Q: A lone glutamate is the only acidic residue in this site, on a PqqD family protein from Acidobacteriota. The target sequence is: MRPIARTNDLVVKRDTGQLYIEDVVNRKYIFLNPTSAYVWEKCDGKKDESAIAQEMGKDLGVDVSESFVSQIMNNLFAEELLVPEFM

The starting binder is a nanobody, numbered sequentially along its chain: QVQLQESGGGLVQPGGSLRLSCTASESLLRKSSVGWYRQISGKERELVARISRKDDGTDYSDSVKGRFTITRDNTKNTVYLQMNSLKRGDTAVYYCNAFQTSPYFERFIWGQGTQVTVSS

How do they meet?

A: All structures and binding effects here come from computation, not measurement. The binder's CDR3 loop, which holds positions 100 to 109, pairs backbone to backbone with a target strand running from R27 to L32. Binder Y104 and F105 reach a helix carrying target Q71, I72, N75 and that glutamate, E79, which forms a salt bridge with binder R107.

Q: What does Y104→F + E106→D do?

A: It ranks lower than the start, which remains the working design. F104 still rests against target I72 and N75 but lacks the hydroxyl that hydrogen-bonded to Q71. D106 keeps its backbone bond to target F31 and adds packing there, so the missing hydroxyl is the likelier cost.

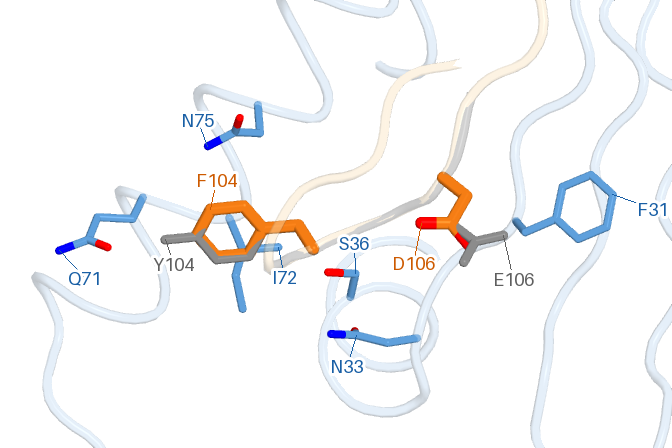
Y104→F + E106→D near target F31, Q71, I72 and N75, with old side chains gray, new ones orange and target residues blue. Only one of the repeated predictions is pictured each time, with dashes for its possible hydrogen bonds; the text follows the consensus of the predictions, so the two can differ.

Q: And Y104→L + F105→N?

A: This variant ranks far lower, with no reliable binding arrangement predicted. Both rings that lay against the target helix are gone. Small, polar asparagine probably cannot replace F105 against the target's hydrophobic I30 and L32.

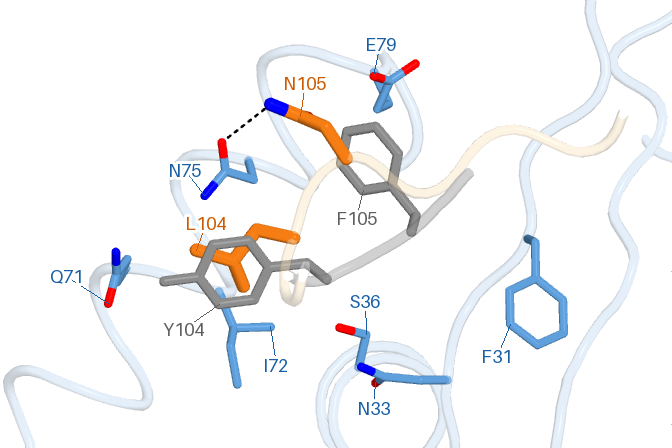
Y104→L + F105→N beside target Q71, I72, N75 and E79.

Q: How does E106→M + I109→D fare?

A: Lower than the working design. M106 preserves the backbone bond to target F31, but D109 only grazes K28, where isoleucine packed, and forms no salt bridge. Binder V2 gains contact with target R27, while binder R107 sits near the similarly charged K28. Lost packing and repulsion may both contribute.

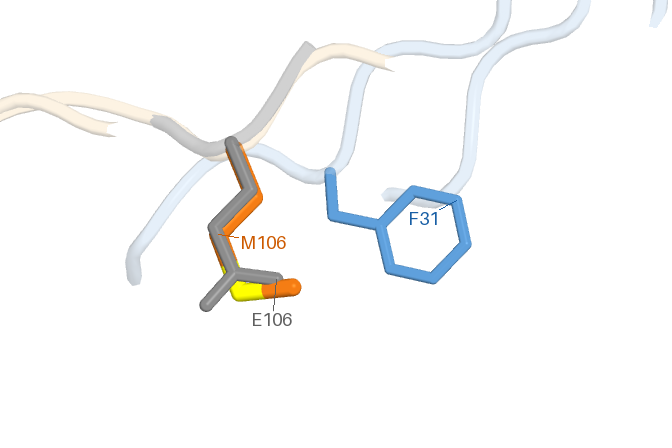
E106→M beside target F31.

Q: What about F105→M + E106→M?

A: The pair ranks far lower and has no dependable placement. The previous variant stayed docked with M106, so suspicion falls on position 105. Flexible methionine may not fill the space by target I30 and L32 as a flat ring does.

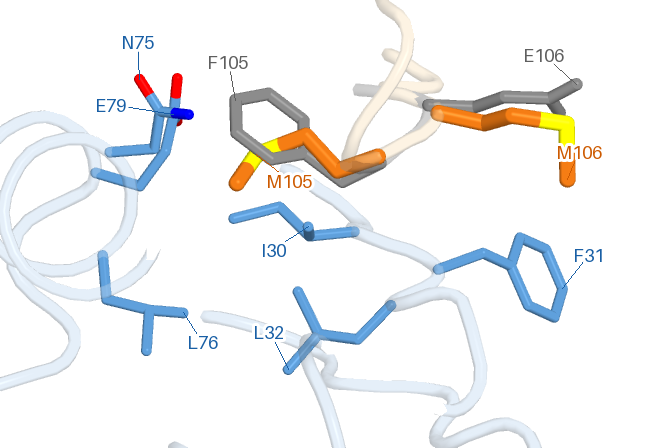
F105→M + E106→M among target I30, F31, L32 and N75.

Q: Does F108→D + I109→L change anything?

A: It ranks about level, and the working design stays. D108 gives up the ring's packing on target Y29 and F31 but retains the backbone bond to Y29. L109 leans on K28 as isoleucine did. The ring at 108 appears dispensable.

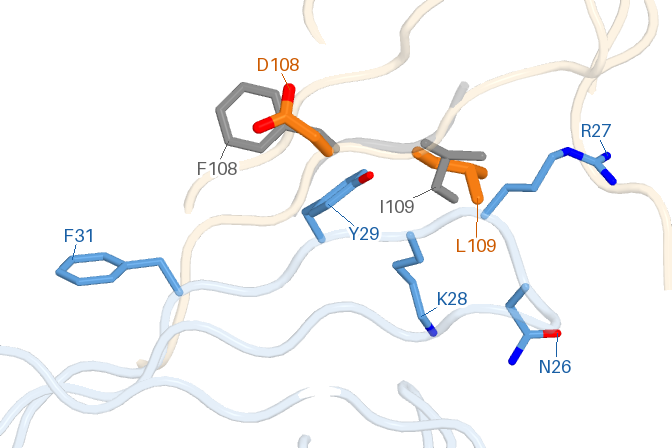
F108→D + I109→L along target K28, Y29 and F31.

Q: Where does Y104→N + I109→M land?

A: Far lower, without a trustworthy model of the complex. Asparagine is polar, but probably too short to cover target I72 and reach Q71 as tyrosine does. Methionine's effect beside K28 cannot be separated out.

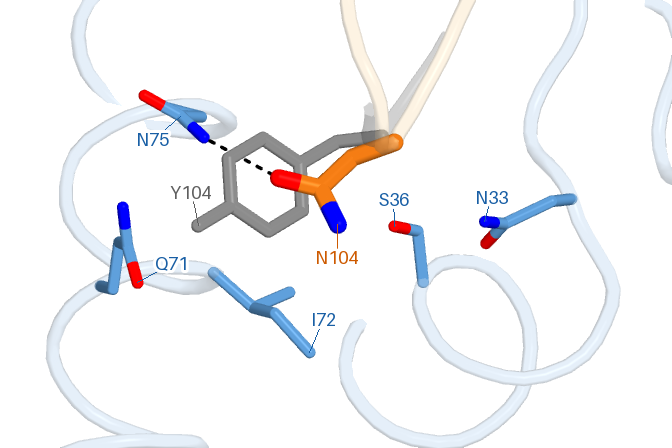
Y104→N near target Q71, I72 and N75.

Q: And Y104→L + I109→D?

A: That ranks far lower, and its docking is uncertain. An earlier variant held its place with D109, which points toward the loss of tyrosine's ring and hydroxyl at the target helix.

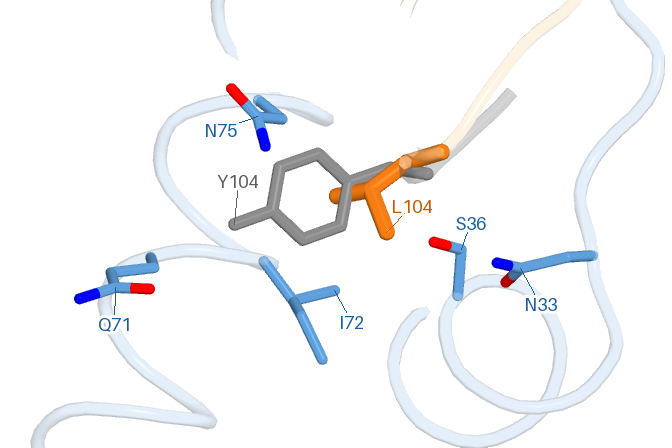
Y104→L beside target N33, Q71 and I72.

Q: What happens with Y104→L + I109→L?

A: Again the variant ranks far lower, with no settled position. L109 previously kept the packing on target K28, strengthening the inference that hydrophobicity alone is insufficient at 104.

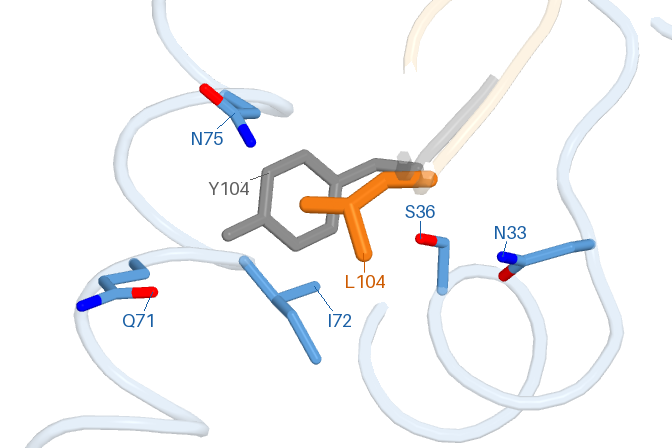
Y104→L near target S36, I72 and N75.

Q: How about R107→Y + F108→L?

A: Together they rank far lower, and no convincing complex emerges. Tyrosine cannot reproduce arginine's salt bridge to target E79. Since the ring at 108 seemed expendable, losing R107 is the more plausible cause.

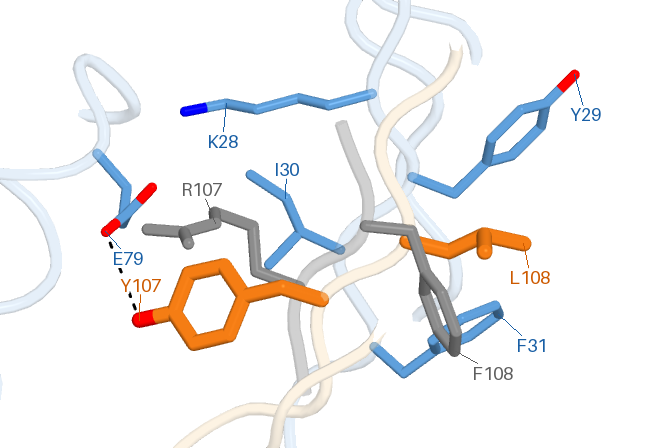
R107→Y + F108→L by target K28, Y29, I30, F31 and E79.

Q: What comes of Y104→E + R107→Y?

A: A far lower rank, with the binder's placement unresolved. One edit puts a negative charge where a ring covered target I72, and the other removes E79's positive partner. Either could be enough.

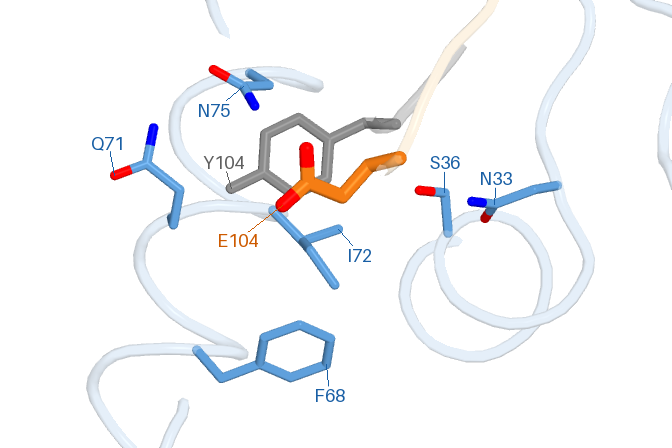
Y104→E near target F68, Q71, I72 and N75.

Q: And P103→L + F105→G?

A: This ranks far lower and yields no credible arrangement. Proline, whose backbone bonded to target N33, may help shape the loop. Glycine adds flexibility and leaves no side chain to meet I30 and L32. Their separate costs are unknown.

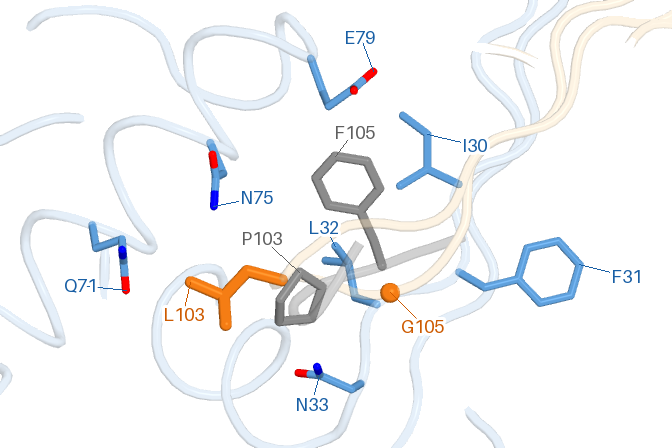
P103→L + F105→G near target I30, L32, N33 and N75.

Q: What does S102→N + F108→L do?

A: It ranks higher and becomes the working design. Serine had no consistent target contact, whereas N102 brushes N75. L108 keeps its backbone bond and packing with target Y29 but leaves F31, which binder E106 now touches. Binder R107 loses its packing on K28. These small shifts do not clearly explain the gain.

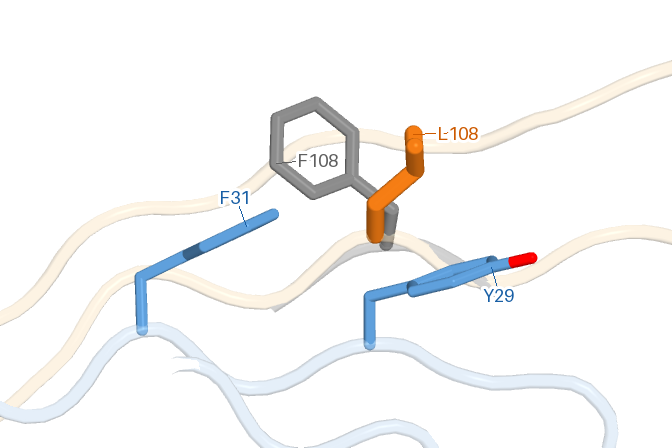
F108→L beside target Y29 and F31.

Q: From there, what about Y104→L + L108→W?

A: It ranks far lower, with no reliable docking. Bulky tryptophan might crowd target Y29, but the result matches every earlier variant with leucine in place of Y104.

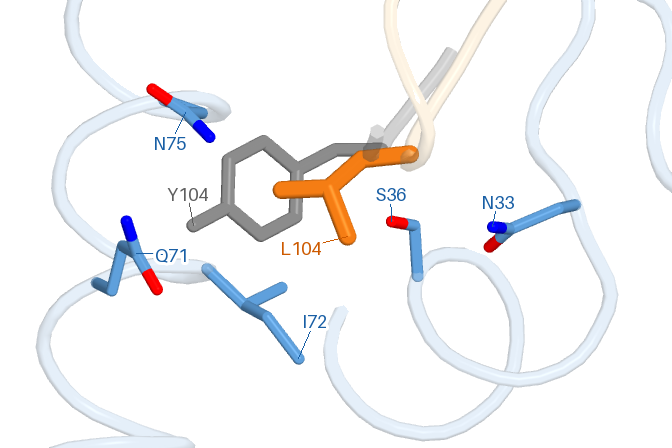
Y104→L by target Q71, I72 and N75.

Q: And Y104→R + F105→I?

A: Far lower than the working design, and the complex is left in doubt. Arginine brings charge where tyrosine met target I72, while branched isoleucine probably fits against I30 and L32 less well than phenylalanine.

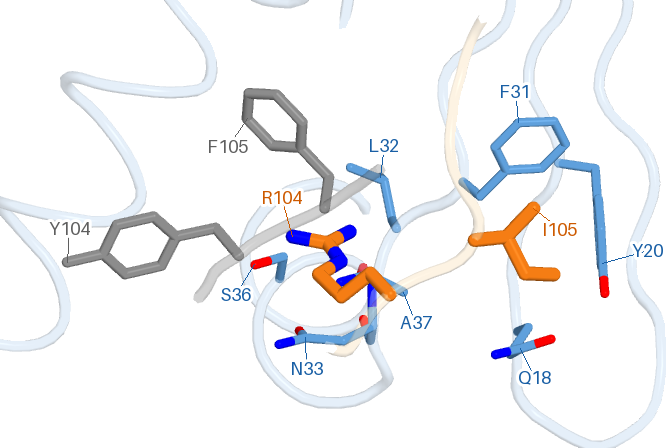
Y104→R + F105→I, overlaid on the earlier design's pose, with target Y20, F31, L32 and N33.

Q: How does Q100→K + L108→N fare?

A: The variant ranks higher and takes over as the working design. Glutamine made no lasting target contact, but K100 forms a salt bridge with E79. N108 drops the packing on target Y29 and keeps the backbone bond. Binder N102 now hydrogen-bonds to N75, R107 regains K28, and binder Q1 loses contact with target E80. The new charge pairing is a plausible reason, though neither edit appears alone.

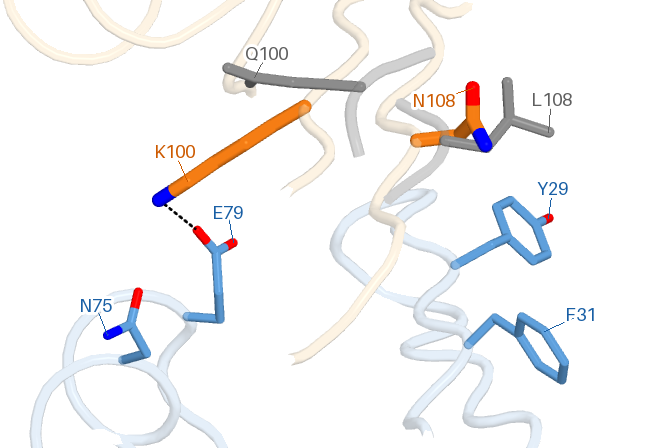
Q100→K + L108→N with target Y29, F31, N75 and E79.

Q: What about N108→Y + I109→Y?

A: It ranks lower, so the working design stands. Y108 adds packing on target F31, and Y109 hydrogen-bonds to K28 while still lying against it. The contacts do not account for the drop, a reminder that adding them need not improve a design.

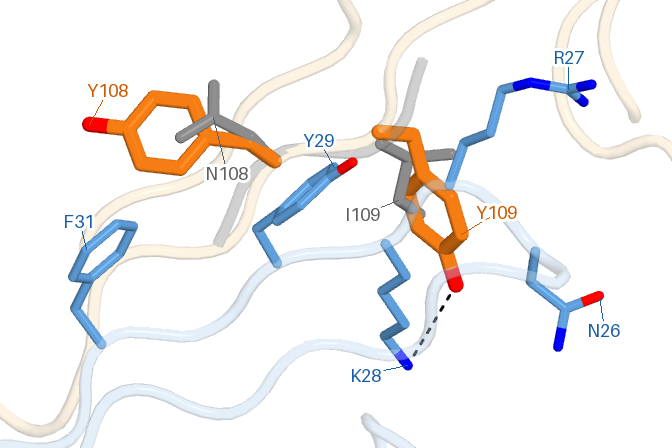
N108→Y + I109→Y along target K28, Y29 and F31.

Q: And F105→E + I109→Y?

A: This pair ranks far lower, with no dependable pose. The preceding variant stayed docked with Y109, so glutamate is the likelier problem. It would put a negative charge against the target's hydrophobic I30 and L32, close to acidic E79.

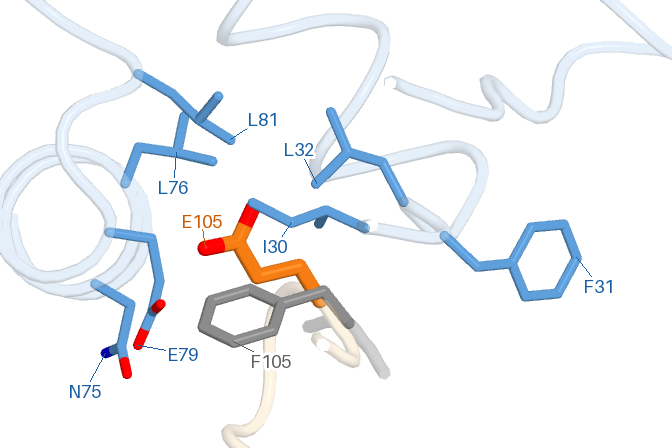
F105→E, overlaid on the earlier design's pose, near target I30, L32, N75 and E79.

Q: Which design is best overall?

A: The one carrying Q100→K + S102→N + F108→N. It ranks far higher than the start, and its interface is predicted with confidence. Its sequence is: QVQLQESGGGLVQPGGSLRLSCTASESLLRKSSVGWYRQISGKERELVARISRKDDGTDYSDSVKGRFTITRDNTKNTVYLQMNSLKRGDTAVYYCNAFKTNPYFERNIWGQGTQVTVSS

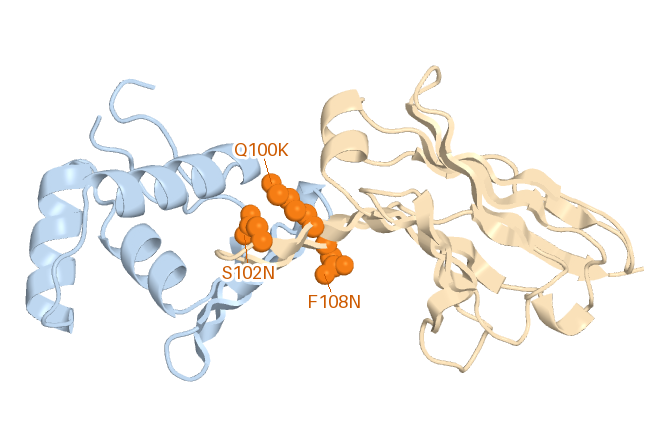
The final complex, with the target pale blue, the binder pale orange and side chains that differ from the start as orange spheres.

Q: What does this target want from a binder?

A: The predictions favor an extended CDR3 whose backbone pairs with the target: binder 104 with N33, 106 with F31, 108 with Y29, and framework W110 with R27. They favor tyrosine at 104, to cover target I72 and N75 and bond to Q71, and phenylalanine at 105, against I30 and L32. Around the target helix, they favor positive R107 and K100 for E79, and polar N102 for N75.

Position 108 accepts varied side chains, including small polar ones, while isoleucine or leucine at 109 suits target K28. Because the edits came in pairs, these assignments are inferences. The changes to avoid are non-aromatic residues at 104 or 105 and loss of the arginine at 107, since every variant with one of them ranks far lower.